User: What is the target, and where does the binder sit on it?

Model: It is a polymerase nucleotidyl transferase domain-containing protein from an Armatimonadetes bacterium. The binder, a nanobody, is modelled against helices and adjoining loops that mix acidic, polar and hydrophobic side chains. All structures and binding verdicts here are computed, not measured.

User: Here are the sequences, numbered straight along each chain, without antibody numbering.

Target: MTATEITTVAQRFRDALTENGISVSAIYLFGSHLNGVPHRGSDIDLCVVSKCLGDDDFEDMVIINQIGKKVAAEIEAFPVSEEESKAPLDPFIAHALSKGKRIL

Starting binder: QVQLQESGGGLEQAGDSLRLSCAASGLTSGSVVAGWFRQAPGKEREFVAYILLKIGITYYTNSVKGRFTISRDNAKNTVYLQMNSLKPEDTAVYYCARKEHYGRSTSPEDYAYWGQGTQVTVSS

Structure prediction before any mutation:
Amino acid sequence: MTATEITTVAQRFRDALTENGISVSAIYLFGSHLNGVPHRGSDIDLCVVSKCLGDDDFEDMVIINQIGKKVAAEIEAFPVSEEESKAPLDPFIAHALSKGKRIL
Amino acid sequence: QVQLQESGGGLEQAGDSLRLSCAASGLTSGSVVAGWFRQAPGKEREFVAYILLKIGITYYTNSVKGRFTISRDNAKNTVYLQMNSLKPEDTAVYYCARKEHYGRSTSPEDYAYWGQGTQVTVSS
Repeated sequence: MTATEITTVAQRFRDALTENGISVSAIYLFGSHLNGVPHRGSDIDLCVVSKCLGDDDFEDMVIINQIGKKVAAEIEAFPVSEEESKAPLDPFIAHALSKGKRIL
Repeated sequence: QVQLQESGGGLEQAGDSLRLSCAASGLTSGSVVAGWFRQAPGKEREFVAYILLKIGITYYTNSVKGRFTISRDNAKNTVYLQMNSLKPEDTAVYYCARKEHYGRSTSPEDYAYWGQGTQVTVSS
């Protein structure tokens, strides 16, 4: 997918999240689509920063990925609270935010 | 501003099925999440299931997965809980609830609107 196509998918995802009461502060792209090694089956790896997320990462992961599947099957989304986005504690999230690109 | 009324509770045998309904009235267009909670005697109110009203995505507590199904009919402003394969441990007062945002949706303290409850009793 091109960078424009990825941004369009991310915009649709943000809109779907907002329609379901999940306000979005930012979306970061990371992984293969950012690093220039995507293949046809590659996921679009997104960190979703929201004040509505972070209380239960498992529940949030289930919900936001179910919403994402209705937008595009390639979406793999990771919930991030606003507090963690500013001071990440999880090494996976810290890497994704530091090496990723804010696209929304 | 939202008023909720449960119905459909009753006395059942283990293994039976029961369907609860929760009719909403008032300013329902602001509701985002609808949930079912239950409270057994001497216990705290616990999460059973919720549904994102707009898109129909559901989430369940582990003990009811595969047996209970939450659904909605937005045209009737009604949410349902289909309870199959009932067990005595399901005996409780069942409450429906609604809130206007996502977040901590398994926590009863985050829900703004509540019904008065309907008793479900399951005998062995």

Binder Y50, in CDR2, hydrogen-bonds to target E59 and rests against E59 and I63. Give me a call on Y50S: keep, cut, or indifferent?

Model: Cut; predicted binding worsens. The mutant has no reliable pose. Serine keeps a hydroxyl but is probably too short to replace the ring.

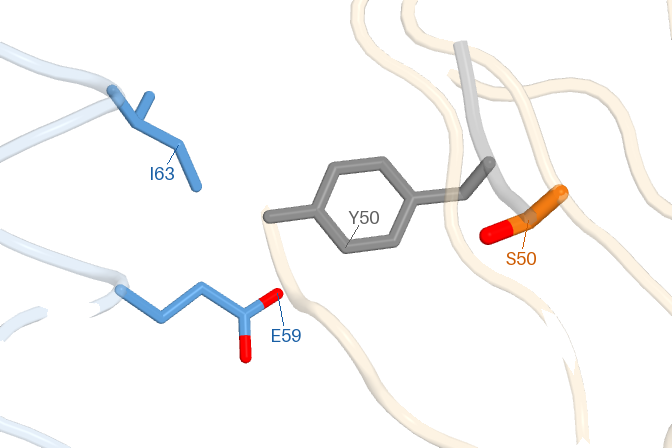
Y50S near target E59 and I63, with the old side chain gray, the new one orange and target residues blue. In every panel, a dashed line is a polar contact in that particular model; the text counts only contacts that most of the models share.

User: Binder K54, in CDR2, leans on target E19, while T106, in CDR3, grazes target E59. Suppose K54G+T106I were present. Would the binder be poorer?

Model: Yes, it is predicted to be poorer, with no dependable placement. Glycine removes a side chain and isoleucine puts a greasy group near an acid, but their effects can't be separated.

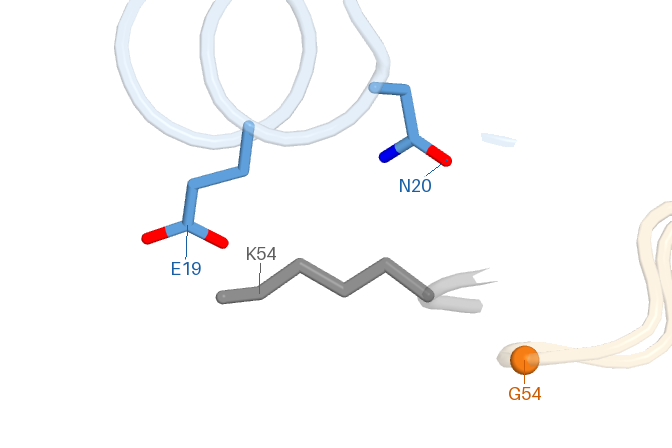
K54G near target E19 and N20.

User: Binder I55, in CDR2, touches target N20 and K70. Is binding lower or higher after Y50S+I55V, which also removes the tyrosine at target E59 and I63?

Model: Lower, as modelled, and the pose is uncertain. Y50S is unfavorable alone, so this says little about valine.

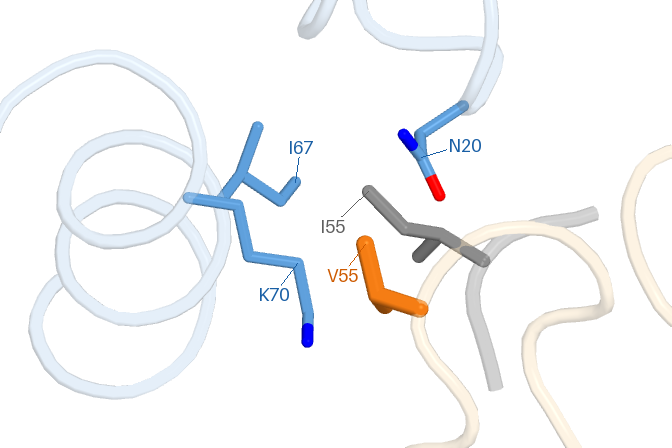
I55V near target N20, I67 and K70.

User: Is binding impaired by I55S, replacing that isoleucine beside target N20 and K70?

Model: Not at all; predicted binding is greatly enhanced, making this the best design so far. Binder S55 hydrogen-bonds to target N20, so a small polar group seems to suit that amide. The backbone of binder S105 also bonds to target E59, although binder V32 leaves target N20 and binder Y102 loses its backbone bond to target G21.

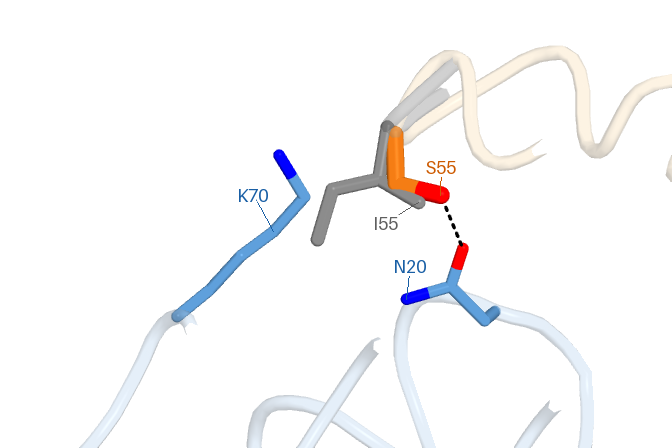
I55S near target N20 and K70.

User: Binder L52, in CDR2, lies against target N20. Keep or cut L52F, on top of I55S?

Model: Cut; computed binding worsens. The ring reaches target I63 as well as N20, and binder Y102 gains contact with target E59, but binder K54 leaves target E19. The extra bulk may displace its neighbors.

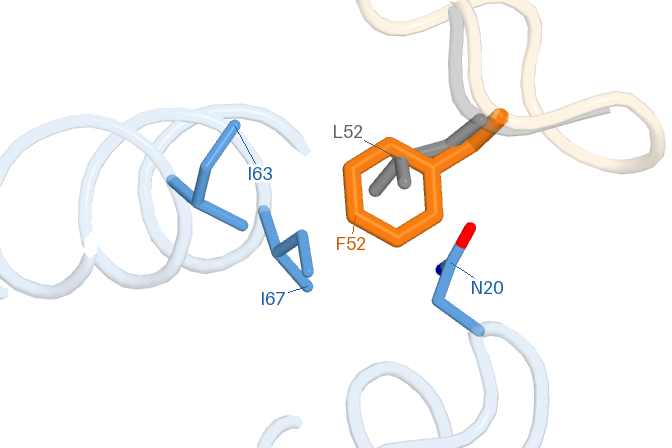
L52F near target N20, I63 and I67.

User: Binder T106 only brushes target E59. Would T106H make a poorer binder?

Model: No, a better one by prediction, and it joins I55S in the best design so far. Histidine rests on target E59 and hydrogen-bonds to it, probably helped by its longer reach. Binder S105 loses its bond to that glutamate, but binder V32 meets target G21, the backbone of binder S55 bonds to target N20, and binder Y102 regains its backbone bond to target G21.

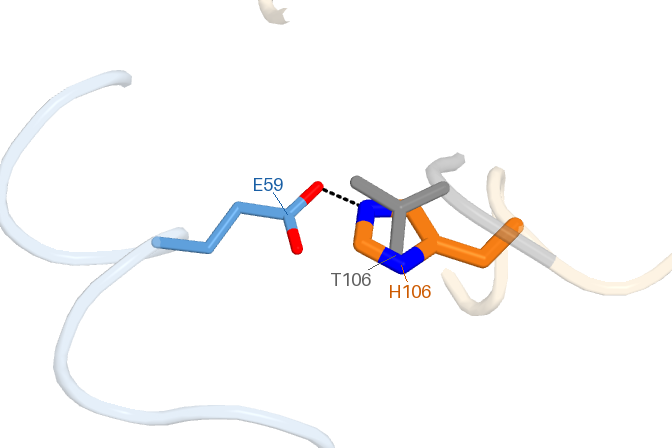
T106H near target E59.

User: Binder S107, in CDR3, has no consistent target contact. Is binding lower or higher after S107R?

Model: Lower, in the prediction. Arginine finds no lasting partner either, and the backbone bond from binder S55 to target N20 disappears. The contacts offer no clear explanation.

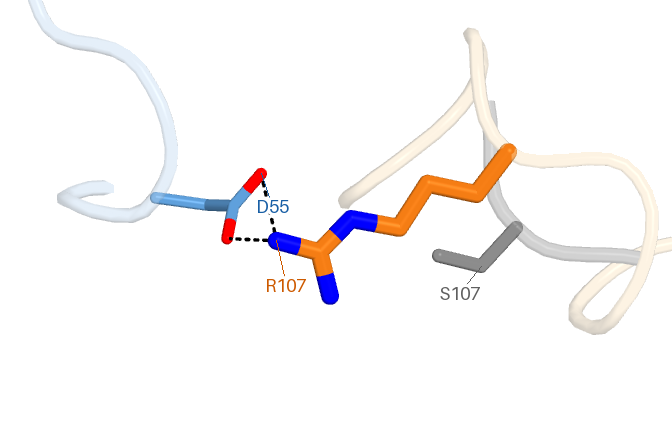
S107R near target D55.

User: Binder Y59, in CDR2, touches target E59. Binder Y102, in CDR3, nestles against target I22, L53, D60 and I63, hydrogen-bonding to D60 and, backbone to backbone, to G21. Is binding impaired by Y59H+Y102S?

Model: Yes, predicted binding is severely impaired, and no trustworthy pose emerges. Losing the well-connected Y102 ring is a plausible cause, though Y59H may contribute.

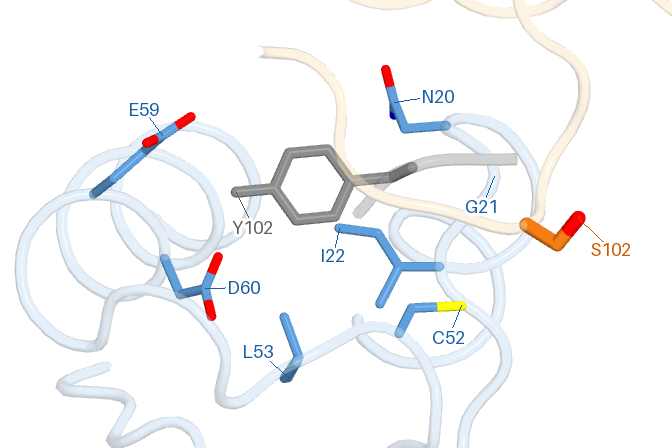
Y102S, laid onto the earlier pose, near target G21, I22, L53 and D60.

User: Binder L52 still touches target N20. What is the call on L52F with H106 present?

Model: Cut; modelled binding worsens sharply. Phenylalanine again adds target I63, binder R104 forms a salt bridge with target D55, and binder H106 meets target D56. However, binder V32 leaves target G21, binder S55 loses its backbone bond to target N20, and binder Y102 lies less closely against target D60. In both backgrounds, the ring seems to disturb more than it adds.

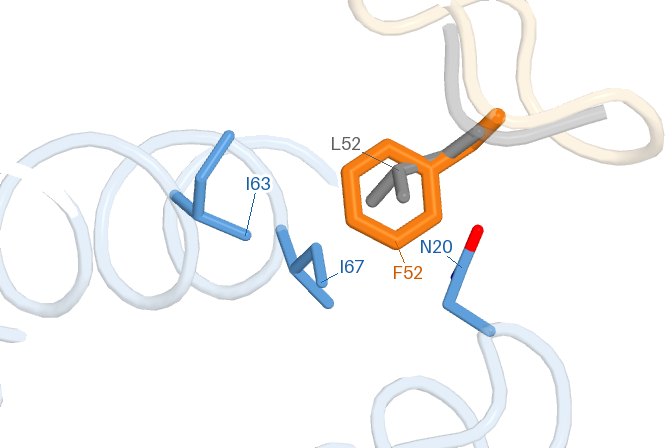
L52F near target N20, I63 and I67.

User: Binder H101, in CDR3, skims target G21. Suppose H101Q were present. Would binding suffer?

Model: No, it is expected to be about as good as before, and the swap isn't carried forward. Glutamine touches target C52, apparently a peripheral contact worth little.

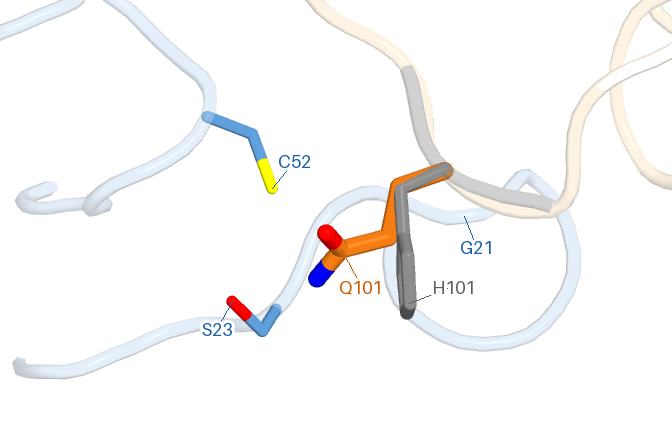
H101Q near target G21, S23 and C52.

User: Binder Y50 still meets target E59 and I63. Is binding lower or higher after Y50P?

Model: Far lower, as computed, with no convincing pose. Proline offers neither an aromatic ring nor a hydroxyl, and it may also distort the backbone.

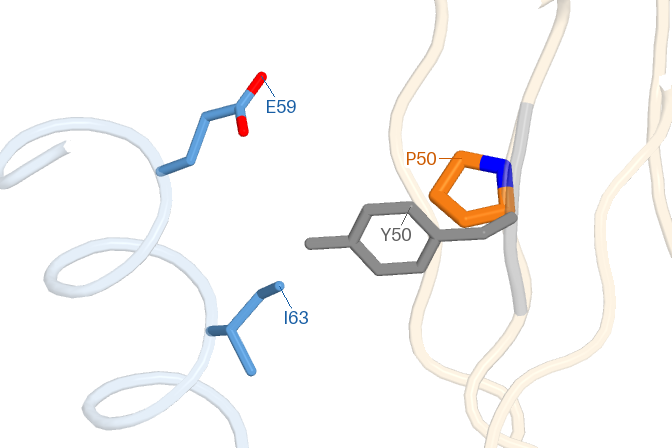
Y50P near target E59 and I63.

User: Is binding impaired by Y102A, which changes only the tyrosine lying among target I22, L53, D60 and I63?

Model: Yes, heavily, according to the prediction. Alanine keeps the backbone bond to target G21 and touches G21 and I22, but misses L53, D60 and I63. Binder K54 also leaves target E19, and binder S55 loses its backbone bond to target N20. The backbone bond apparently can't compensate for the missing ring.

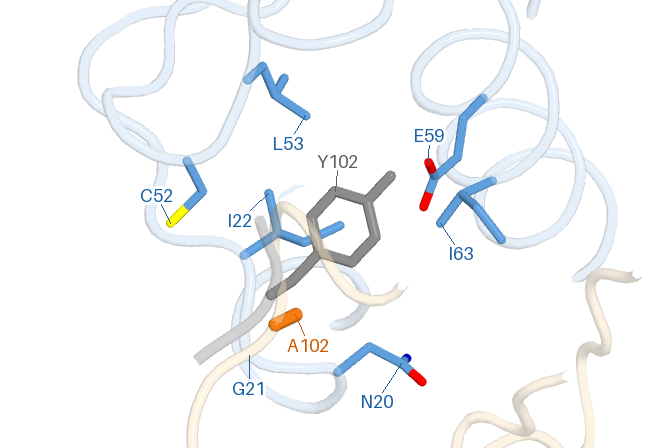
Y102A near target G21, I22, L53 and I63.

User: Binder K54 rests on target E19, and S105, in CDR3, now has no regular partner. Give me a call on K54V+S105T.

Model: Keep; predicted binding improves, so both enter the best design so far. Binder V54 still touches target E19, suggesting that this contact needs no positive charge. Binder T105 hydrogen-bonds to target E59, and binder V32 returns to target N20. Neither swap can take the credit alone.

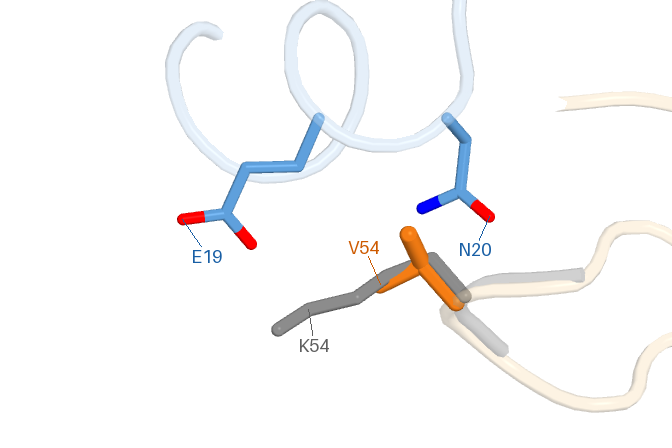
K54V near target E19 and N20.

User: Binder Y50 and Y59 both touch target E59, with Y50 also bonding to it and covering target I63. Would Y50K+Y59M make a poorer binder?

Model: Yes, a much poorer one in the model. Binder K50 forms a salt bridge with target E59, binder M59 touches target E59 and I63, and binder L52 reaches target I63. Yet position 50 no longer covers that isoleucine, and binder T105 loses its bond to the glutamate. Flexible chains may fit less well than the rings, though the blame can't be divided.

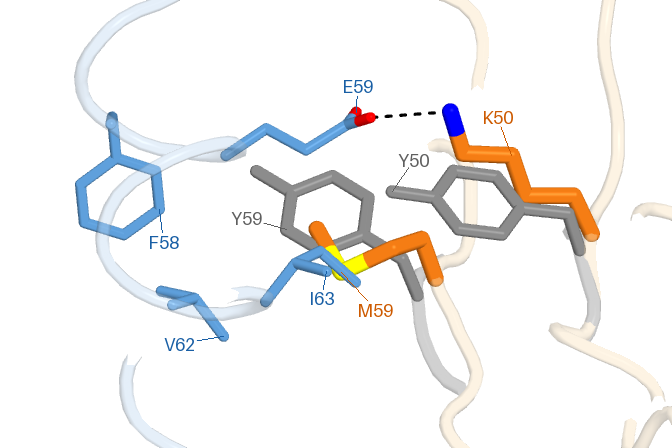
Y50K+Y59M near target F58, E59, V62 and I63.

User: Binder Y102 still bonds to target G21 and D60 amid I22, L53 and I63. Is binding lower or higher after Y102N?

Model: Predicted binding is much lower, and the binder shifts. Binder N102 hydrogen-bonds to target S23 instead, while binder K99 bonds to the backbone of target G21 and binder H101 meets target T18 and S23. Binder V54, I57 and T105 lose their links to target E19, K70 and E59, respectively. Asparagine is probably too small and polar to anchor the original pose.

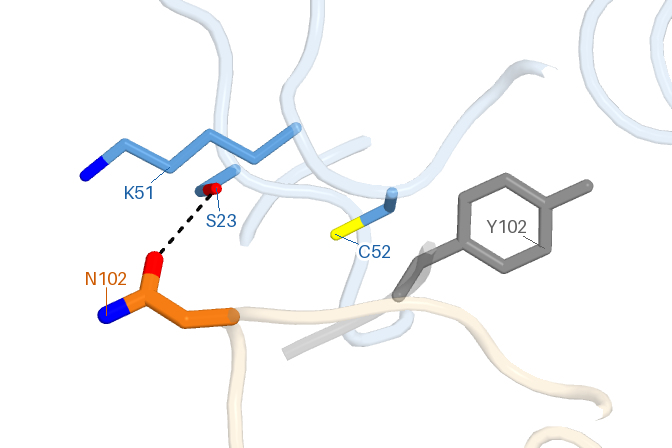
Y102N near target S23, K51 and C52, with the old binder laid onto the new pose.

User: Is binding impaired by Y102H, which puts a different ring in that same spot?

Model: Yes, the predicted loss is large. Histidine preserves the bonds to target G21 and D60 and touches I22 and I63, but no longer packs against L53 or D60. Filling the space seems to matter even when the hydrogen bonds survive.

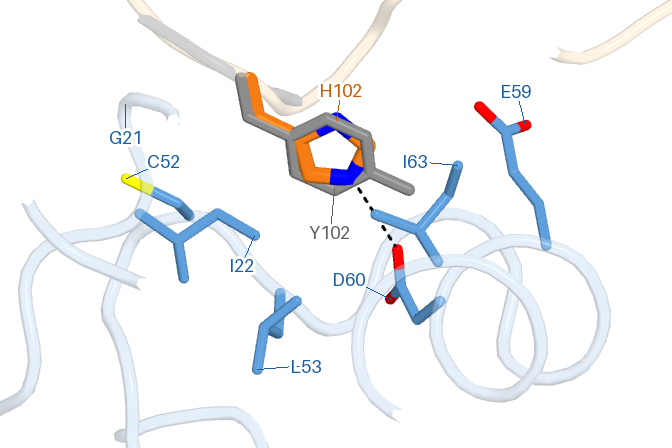
Y102H near target G21, I22, L53, D60 and I63.

User: Binder I57, in CDR2, lies along target Q66, I67 and K70, and binder Y50 holds target E59 and I63. Keep or cut Y50H+I57V?

Model: Cut; computed binding worsens greatly. Binder H50 retains the bond to target E59 and contact with I63, but sits less snugly on E59. Binder V57 touches target I63 and Q66, giving up I67 and K70, and binder Y102 loses packing against target D60. Both smaller side chains may loosen the fit, and neither is isolated here.

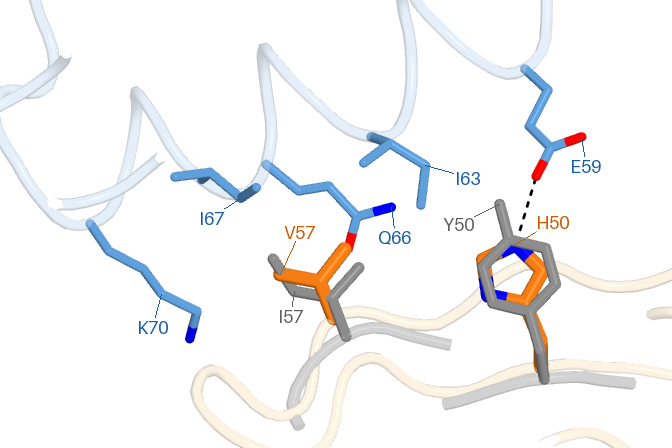
Y50H+I57V near target E59, I63, Q66, I67 and K70.

User: Binder S55 hydrogen-bonds to target N20 and touches K70. Suppose S55I were present. Would the binder be poorer?

Model: Yes, it is predicted to be poorer. Isoleucine touches both target residues but loses the hydrogen bond, which supports that bond as the reason for serine's earlier gain.

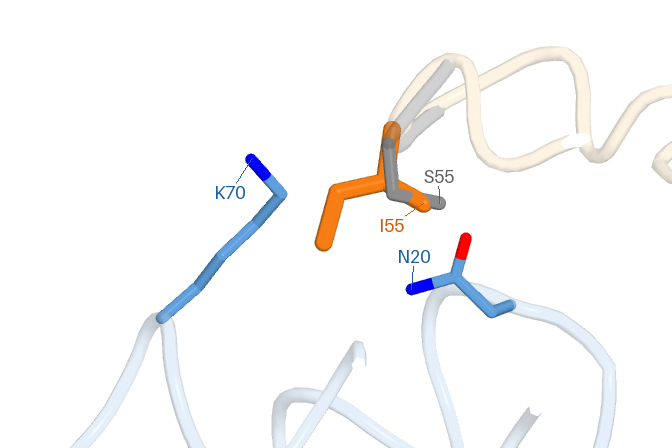
S55I near target N20 and K70.

User: Which design comes out best overall?

Model: The one carrying K54V+I55S+S105T+T106H. Its interface is confidently modelled, and its predicted binding is far better than the starting binder's.

Final binder: QVQLQESGGGLEQAGDSLRLSCAASGLTSGSVVAGWFRQAPGKEREFVAYILLVSGITYYTNSVKGRFTISRDNAKNTVYLQMNSLKPEDTAVYYCARKEHYGRTHSPEDYAYWGQGTQVTVSS

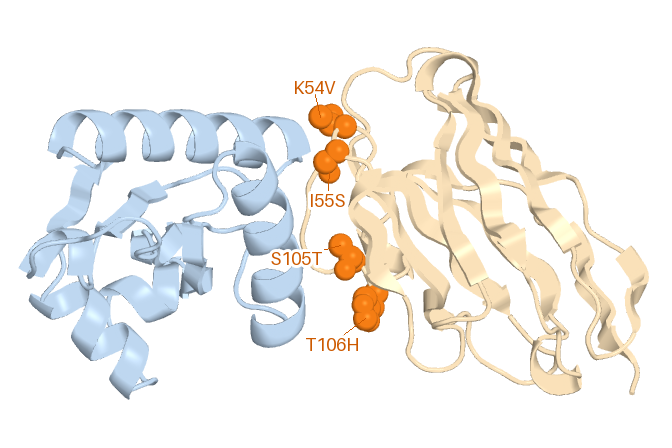
The final complex, with the target pale blue, the binder pale orange and side chains that differ from the start as orange spheres.

User: What does this target want from a binder?

Model: The predictions favor tyrosine at binder position 102, filling the space among target I22, L53 and I63 while bonding to D60 and the G21 backbone. They also favor tyrosine at 50, spanning target E59 and I63. Around target E59 they favor additional hydrogen-bond donors: histidine at binder 106 and, with less certain credit, threonine at 105.

Beside target N20, they favor a small polar serine at binder 55 and leucine over phenylalanine at 52. Binder V54, I57 and Y59 supply packing, though their individual worth is unresolved, and position 101 tolerates glutamine.

They argue against shrinking either Y50 or Y102, adding bulk at 52, restoring isoleucine at 55 or placing arginine at 107. A new salt bridge is no guarantee of better predicted binding when the surrounding fit suffers.